# Substitutions in a nanobody against a cyclophilin TM1367-like domain

The nanobody covers a surface of strands, loops and a short helical stretch, where aromatic side chains lie beside polar groups and accessible backbone. This surface belongs to a cyclophilin TM1367-like domain-containing protein from an Acidobacteriota bacterium. All structures and effects on binding described here are computed rather than measured.

Target sequence: MAQSLTHKIKLIIGGLEFQAQLNDSKTARAVWKKLPLTERGQFWGEEIYFSIPVKEPPENPLEVVDKGTLAYWPPGNAMCIFWGPTPMSHGKECRPASPVNVIGEITSDLSLLKTLTNANVTVEKVE

Starting nanobody sequence: QVQLQESGGGLVQAGGSLRLSCAGSGRLSDADQIAWFRQAPGKEREFVSSIFLGIGVNVYRDSVKGRFTIARDNAANAVYLQMNSLKPEDTAVYYCAAYEPSESQWYWGQGTQVTVSS

Co-folded model of the target and the binder:
Amino acid sequence: MAQSLTHKIKLIIGGLEFQAQLNDSKTARAVWKKLPLTERGQFWGEEIYFSIPVKEPPENPLEVVDKGTLAYWPPGNAMCIFWGPTPMSHGKECRPASPVNVIGEITSDLSLLKTLTNANVTVEKVE
Amino acid sequence: QVQLQESGGGLVQAGGSLRLSCAGSGRLSDADQIAWFRQAPGKEREFVSSIFLGIGVNVYRDSVKGRFTIARDNAANAVYLQMNSLKPEDTAVYYCAAYEPSESQWYWGQGTQVTVSS
């Protein structure tokens, strides 16, 4: 059985909607239980991060992630959204400030993320 | 507009310590992140350490973790890098940088030389 991507979510970032899903990790389940979330995020290169009311230790943490990854950054208790290079990246990679727990991915078109002018984020369950 | 000034570099024997300072002309707390980078001759600039000022989180390159400590002093409007157990491989020009998210760019200091002799 593929790890269930049964937890469909909607991201509203700077007024734009993106379809996404959470994976079946322990961290992702903890995030799911706290939805909906509305937070003021910060841009960090081609990444947005924002603190969330979730405390989870490292879980299979990665130093580099794919474009469209949703992640959790334990040092900041933060959810992260990646779509390209960050200030830590070498070249085109998506590199977190330190290793992150991958919790999901954006499933819709990423190109609109490059047009964002603010990092206000709402994360909600999809019925 | 933030202008950054590094100090504290110099020559030190392996195993020794140095403390670098990064002072800003504007309030450093207005930046999202203050970081130290370094560049050895013939190599690319590499990340060393940073502090995310809004959330108080410190980050370190693996090779310096446990040897280097980043800290801020709001009263002095400064960020420090305490470097202990220095190795010849730490020899580089060390740069302080501030990341401004509204401008999506780093603002760099002029750099300070650190030379670790064996």

Numbering runs sequentially along each chain, without an antibody scheme, and residues belong to the binder unless marked as the target's.

In the starting model, Phe52 of CDR2 sits among target Trp44, Tyr49, Trp73 and Ala97, while Ile55, Val57 and Val59 also meet target Trp73. In CDR1, Asp32 and Gln33 hydrogen-bond to target Tyr49 and Trp44, respectively. Tyr99 and Trp106 of CDR3 reach target Pro87, and framework Phe47 rests on target Met88. Each candidate is built on and compared with the reference, the best design so far.

## Aspartate 32 to tyrosine and tyrosine 99 to serine

With Tyr32 and Ser99, the candidate ranks about level with the starting design, which remains the reference. Position 32 loses its hydrogen bond to target Tyr49, and position 99 releases target Trp44, Gly45 and Pro87. The binder shifts, bringing Phe47 onto target Pro87 and Ser104 onto target Phe43, which may compensate.

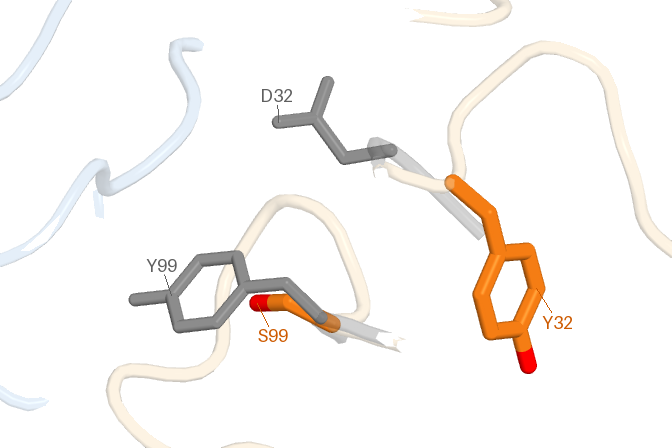
Tyrosine 99 to serine and aspartate 32 to tyrosine, with old side chains gray and new ones orange; target residues, blue in other close-ups, are too distant to appear. These views use one predicted model apiece and draw its polar contacts as dashes; the text counts only contacts that most of the models share.

## Aspartate 32 to asparagine, isoleucine 55 to phenylalanine and glutamate 103 to valine

Asn32, Phe55 and Val103 together are predicted to strengthen binding and are carried forward. In a shifted pose, Asn32 hydrogen-bonds to target Gln42 instead of Tyr49, and the larger Phe55 covers target Gly76 as well as Trp73. Position 103 in CDR3 has no lasting contact before or after. Broader packing, including Phe47 against target Trp44 and Pro87, may help, but no single substitution can be credited.

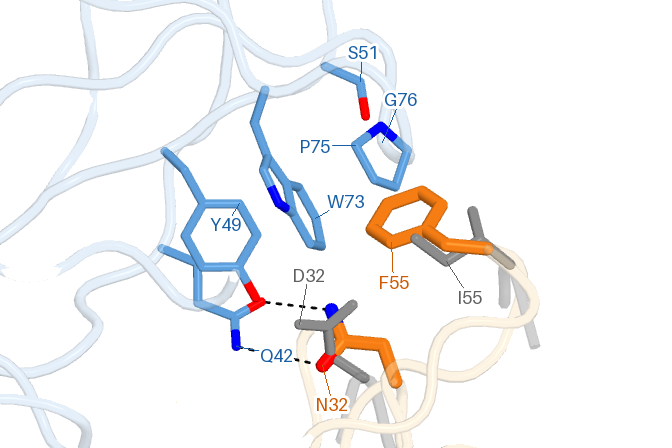
Isoleucine 55 to phenylalanine and aspartate 32 to asparagine, near target Gln42, Tyr49, Trp73 and Gly76.

## Proline 101 to serine

Serine at CDR3 position 101 ranks worse and is not kept. A backbone hydrogen bond to target Arg40 gives way to packing on target Phe43 and a bond to its backbone. As the binder moves, Phe47 leaves target Trp44 and Tyr99 leaves target Gln42. These losses, or the loss of proline's rigidity, may outweigh the new contacts in this version of the loop.

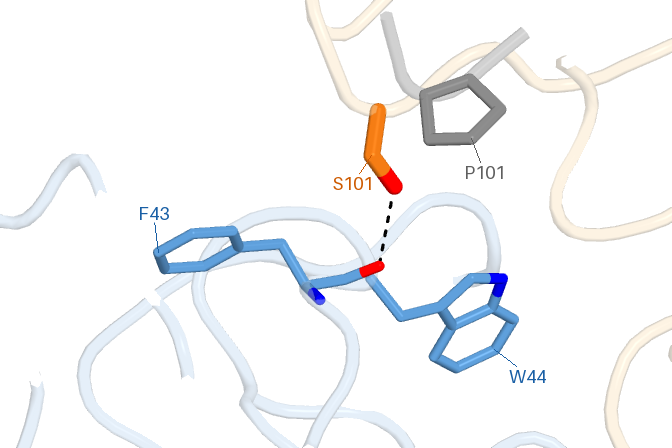
Proline 101 to serine, beside target Phe43 and Trp44.

## Glutamine 33 to glutamate

The Glu33 candidate is predicted to bind better and becomes the reference. Both side chains hydrogen-bond to target Trp44, so the contacts alone do not explain the gain. A plausible inference is that a carboxylate accepts the bond from the indole NH more strongly than an amide of similar shape.

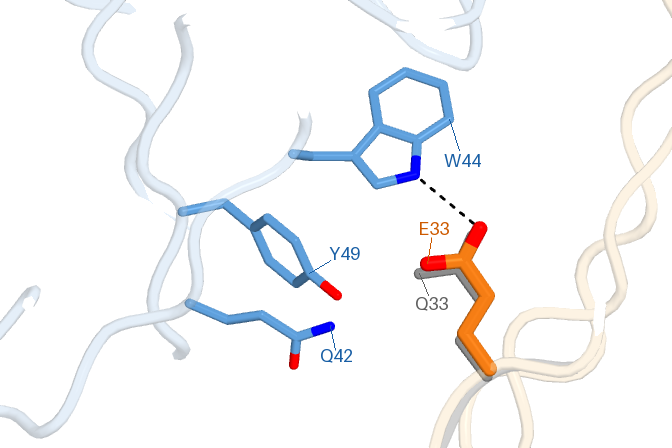
Glutamine 33 to glutamate, with target Gln42, Trp44 and Tyr49.

## Glutamate 33 to glutamine, valine 57 to leucine and proline 101 to aspartate

Combining Gln33, Leu57 and Asp101 makes the candidate far less likely to bind, by the model. No reliable placement emerges, so new contacts cannot be assigned. The substitutions undo the preceding gain, enlarge a side chain lying against target Trp73 and Pro75, and replace a rigid proline near target Arg40. Their separate effects are unresolved.

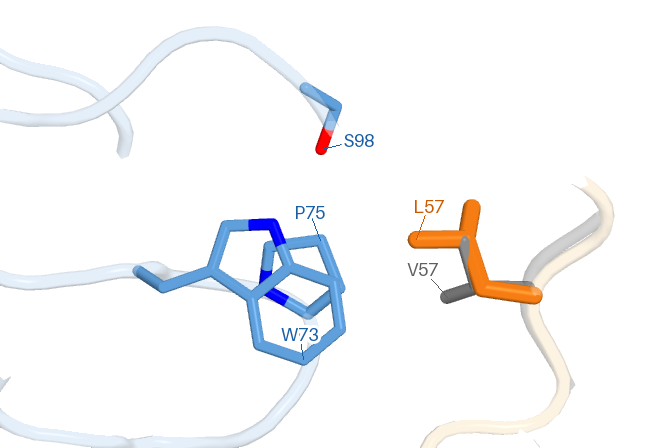
Valine 57 to leucine, overlaid on the reference pose beside target Trp73, Pro75 and Ser98.

## Glutamate 33 to methionine

Methionine at position 33 ranks far worse, so glutamate stays. Met33 lies against target Trp44 without the hydrogen bond, and the pose changes, separating Phe47 from target Pro87 and Val59 from target Ala97. The results for glutamate, glutamine and methionine suggest that this site rewards a strong acceptor over hydrophobic contact alone.

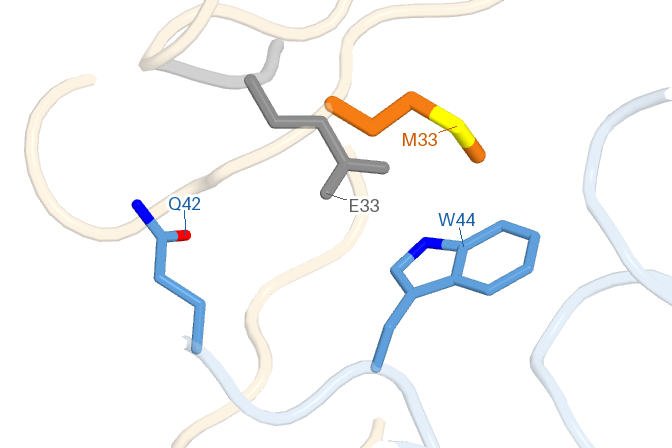
Glutamate 33 to methionine, with target Gln42 and Trp44.

## Proline 101 to serine, serine 102 to alanine, serine 104 to asparagine and tryptophan 106 to tyrosine

A CDR3 bearing Ser101, Ala102, Asn104 and Tyr106 ranks better, and all four enter the reference. Positions 101 and 102 give up glancing contacts with target Arg40. Ser101 now meets target Gln42 and bonds to the target Phe43 backbone. Two previously unengaged positions join in: Asn104 lies against target Phe43 and Gly45, bonding to the latter's backbone, and Tyr106 reaches target Pro87.

In the adjusted pose, Asn32 trades its bond to target Gln42 for bonds to target Tyr49 and the Phe43 backbone. Small polar side chains appear to suit this stretch of main chain. Because Ser101 alone ranks worse, any benefit from it probably depends on the surrounding sequence.

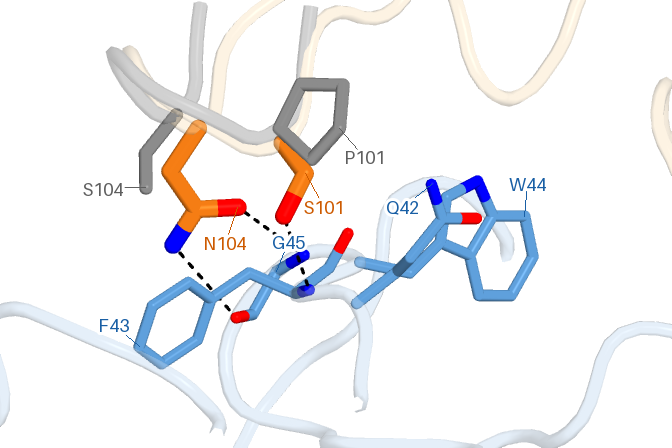
Serine 104 to asparagine and proline 101 to serine, along target Gln42, Phe43, Trp44 and Gly45.

## Phenylalanine 52 to leucine and tyrosine 106 to phenylalanine

Leu52 with Phe106 is predicted to weaken binding greatly, and the reference stands. Leucine retains target Trp44 and Trp73 but no longer reaches target Tyr49 or Ala97, while Phe106 leaves target Pro87. Hydrogen bonds from Asn32 and Tyr99 also disappear. An underfilled aromatic site is a plausible cause, although the missing hydroxyl at position 106 may contribute.

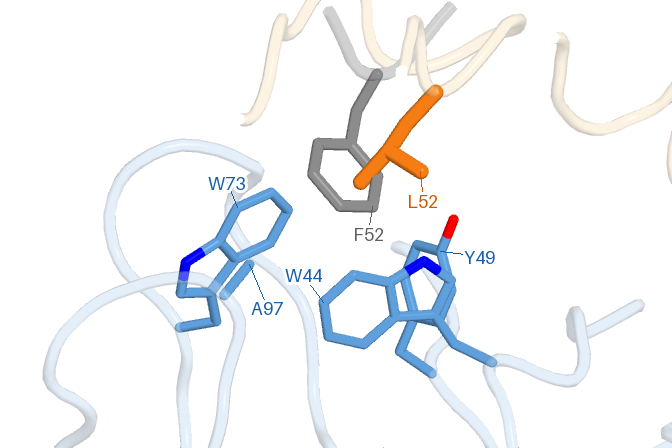
Phenylalanine 52 to leucine, among target Trp44, Tyr49, Trp73 and Ala97.

## Leucine 53 to valine

Valine at CDR2 position 53 leaves predicted binding essentially unchanged and is not adopted. Neither residue makes a persistent contact with the target, which probably explains why a shorter side chain matters little.

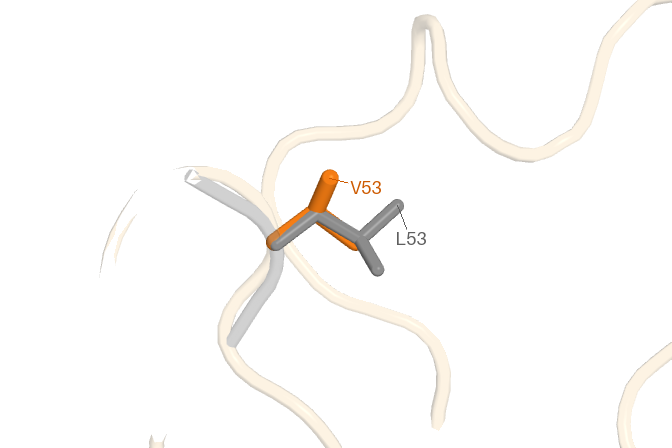
Leucine 53 to valine, with no target residue near enough to show.

## Glutamate 33 to glutamine, isoleucine 34 to leucine and phenylalanine 55 to leucine

The candidate carrying Gln33, Leu34 and Leu55 is predicted to bind worse. Gln33 touches target Trp44 without a hydrogen bond, Leu55 loses the ring's contacts with target Ser51 and Ala78, and Asn32 loses both its bonds. Position 34 in CDR1 stays out of contact. A weakened CDR1 network fits the earlier preference for glutamate, though the effects cannot be separated.

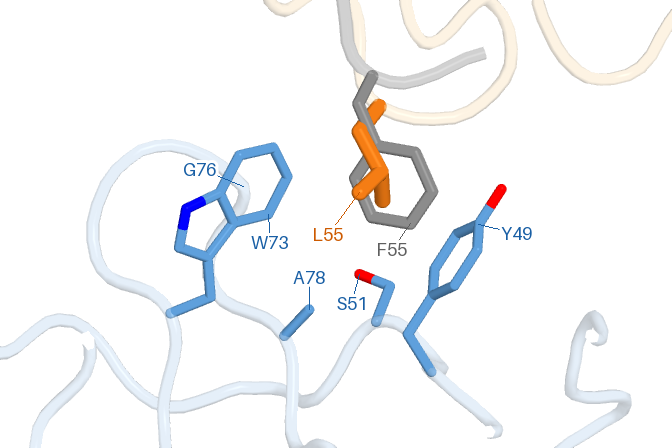
Phenylalanine 55 to leucine, with target Tyr49, Ser51, Trp73, Gly76 and Ala78.

## Asparagine 32 to tyrosine, tyrosine 99 to histidine and serine 101 to aspartate

Together, Tyr32, His99 and Asp101 rank far worse than the reference. Tyr32 keeps none of asparagine's contacts, His99 retains only target Trp44, and Asp101 only target Gln42. All three lose hydrogen bonds to the target backbone at Phe43 or Gly45, and this combined loss may account for the decline.

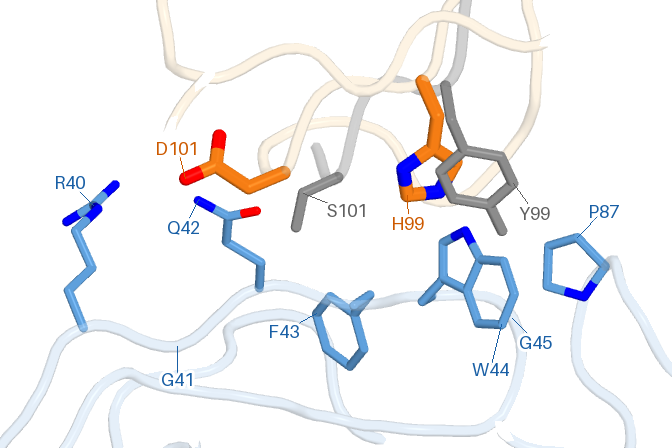
Tyrosine 99 to histidine and serine 101 to aspartate, near target Gln42, Phe43, Trp44, Gly45 and Pro87.

## Tyrosine 99 to histidine

His99 alone ranks about the same, and the reference keeps tyrosine. The smaller ring stays on target Trp44 but gives up target Pro87 and the bond to the target Gly45 backbone, while Ser101 gains a bond to target Gln42. This tolerance suggests that the preceding decline involves Tyr32, Asp101 or the combination.

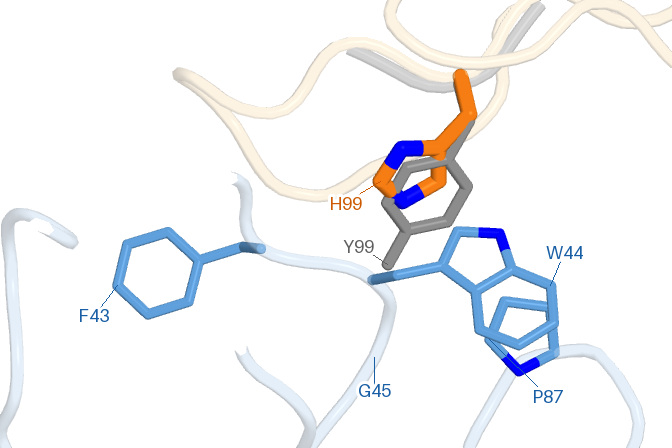
Tyrosine 99 to histidine, with target Phe43, Trp44, Gly45 and Pro87.

## Phenylalanine 55 to proline, valine 59 to alanine and serine 101 to aspartate

By the model, a candidate with Pro55, Ala59 and Asp101 is less likely to bind. Pro55 only grazes target Trp73 and Gly76, and Ala59 scarcely reaches target Ala97. Asp101 preserves serine's contacts here, but Asn32 detaches from target Gln42 and Tyr49. Thinner CDR2 packing is a reasonable explanation, although the added charge may also matter.

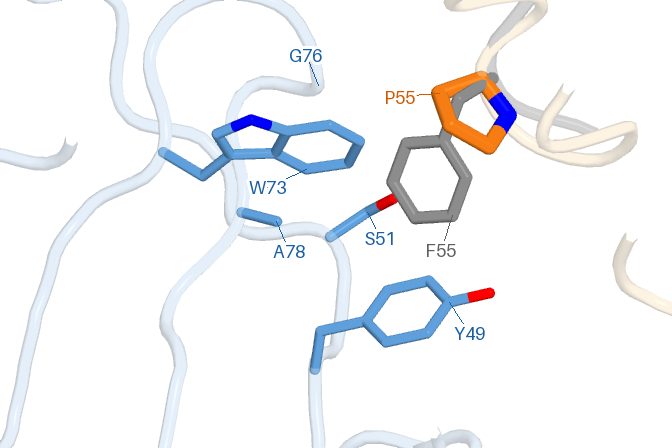
Phenylalanine 55 to proline, with target Tyr49, Ser51, Trp73, Gly76 and Ala78.

## Phenylalanine 55 to glutamine and tyrosine 99 to histidine

Pairing Gln55 with His99 is predicted to strengthen binding, and both join the reference. Gln55 loses target Ala78 but maintains packing on target Tyr49, Trp73 and Gly76, and it hydrogen-bonds to target Ser51. His99 again keeps only target Trp44. Since histidine alone is neutral, glutamine probably supplies the gain, perhaps by giving the serine hydroxyl a polar partner that phenylalanine, leucine and proline cannot offer.

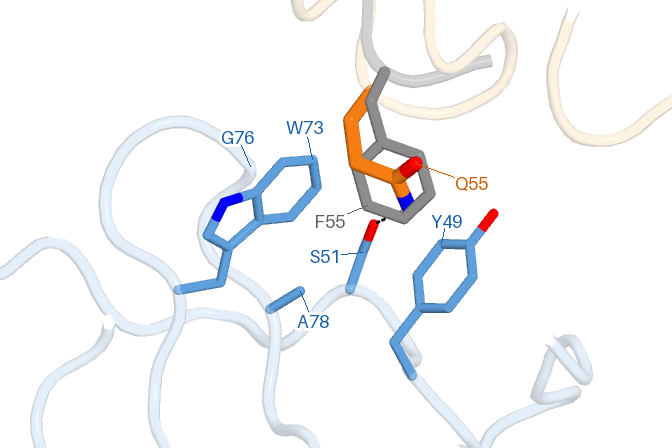
Phenylalanine 55 to glutamine, with target Tyr49, Ser51, Trp73, Gly76 and Ala78.

## Glutamate 33 to proline, phenylalanine 52 to tryptophan, valine 59 to serine and asparagine 104 to alanine

With Pro33, Trp52, Ser59 and Ala104, the candidate is predicted to bind far worse. Its position on the target is too uncertain for contacts to be read. The substitutions remove side chains that bond to target Trp44 and Gly45, enlarge the central ring and put a polar group where valine meets target Ala97. Any of these could contribute.

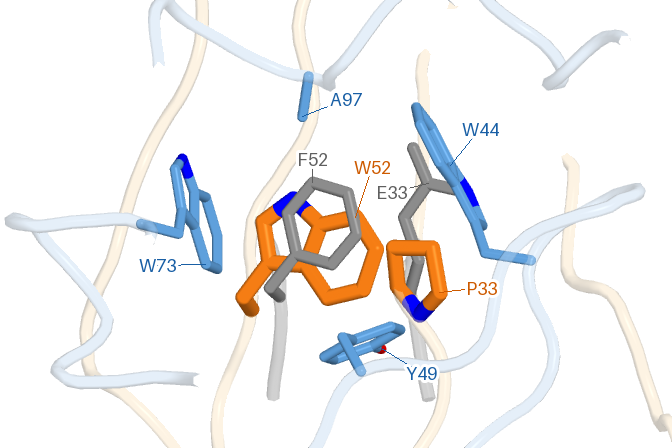
Phenylalanine 52 to tryptophan and glutamate 33 to proline, overlaid on the reference pose near target Trp44, Tyr49, Trp73 and Ala97.

## Phenylalanine 52 to tryptophan

Trp52 by itself ranks far worse, so phenylalanine remains. Tryptophan touches the same target residues, but Asn32 loses target Gln42 and its bond to the target Phe43 backbone, and Gln55 leaves target Tyr49. The larger ring seems to fit only at the expense of neighboring contacts.

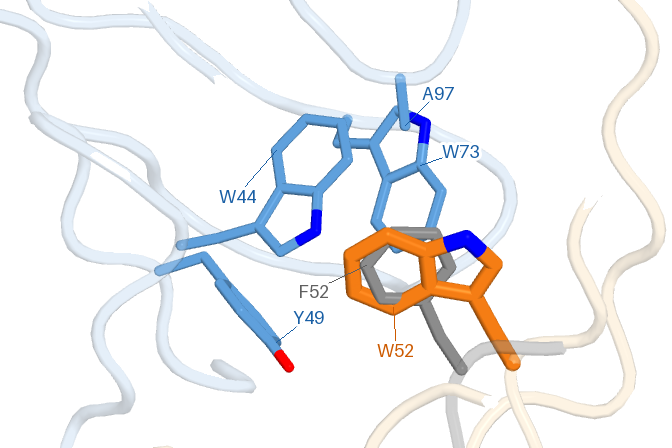
Phenylalanine 52 to tryptophan, among target Trp44, Tyr49, Trp73 and Ala97.

## Phenylalanine 52 to leucine and serine 101 to tryptophan

Introducing Leu52 and Trp101 is predicted to weaken binding, and neither is kept. Leu52 loses target Trp44 and Ala97, while Trp101 lies against target Arg40 and Gln42 without serine's hydrogen bonds. Asn32 also loses its bonds. New packing by Phe47 and Val59 apparently does not make up the difference.

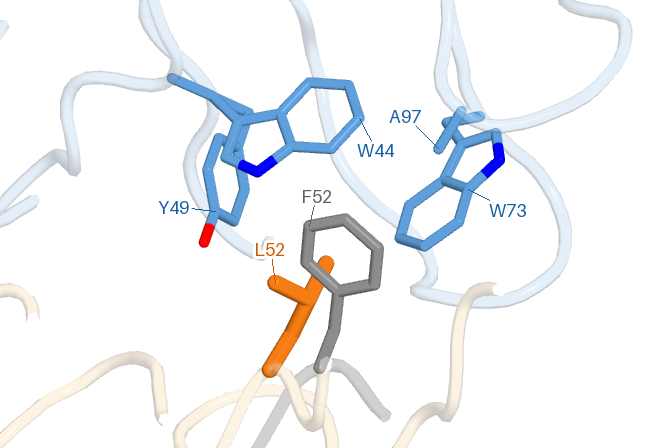
Phenylalanine 52 to leucine, with target Trp44, Tyr49, Trp73 and Ala97.

## The final design and the target's preferences

The best design overall is the candidate that introduces Gln55 with His99, and it ranks far better than the start. It also inherits Asn32, Glu33, Ser101, Ala102, Val103, Asn104 and Tyr106, and its interface is predicted with confidence.

Final nanobody sequence: QVQLQESGGGLVQAGGSLRLSCAGSGRLSDANEIAWFRQAPGKEREFVSSIFLGQGVNVYRDSVKGRFTIARDNAANAVYLQMNSLKPEDTAVYYCAAHESAVNQYYWGQGTQVTVSS

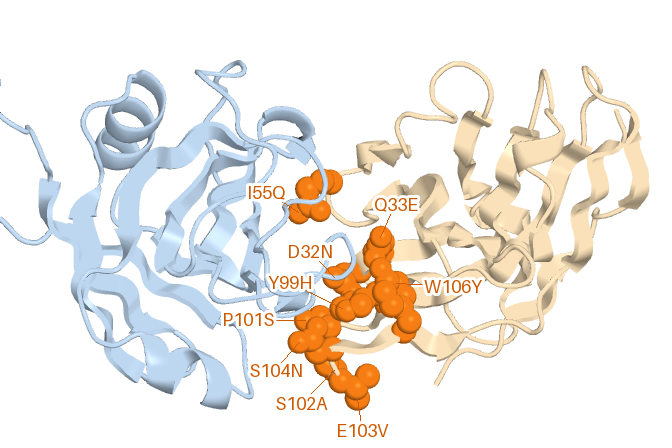
The final complex, with the target pale blue, the binder pale orange and side chains that differ from the start as orange spheres.

The predictions favor a closely fitted aromatic center surrounded by hydrogen bonds. The clearest preferences are phenylalanine at position 52, among target Trp44, Tyr49, Trp73 and Ala97, and glutamate at position 33 as an acceptor for target Trp44. Position 55 favors glutamine, which can both pack and bond to target Ser51. Phe47, Val57, Val59 and Tyr106 provide the surrounding nonpolar contact.

Along target Gln42 to Gly45, the models favor compact polar residues that reach the backbone, namely Asn32, Ser101 and Asn104, although their support comes from combined substitutions. Position 99 accepts tyrosine or histidine against target Trp44, and position 53 accepts leucine or valine.

The predictions argue most directly against tryptophan at position 52 and methionine at position 33. With less certainty, they also disfavor shrinking the side chains at positions 52 and 59, placing leucine or proline at position 55, and adding bulky rings at positions 32 or 101 once the hydrogen-bond network is in place.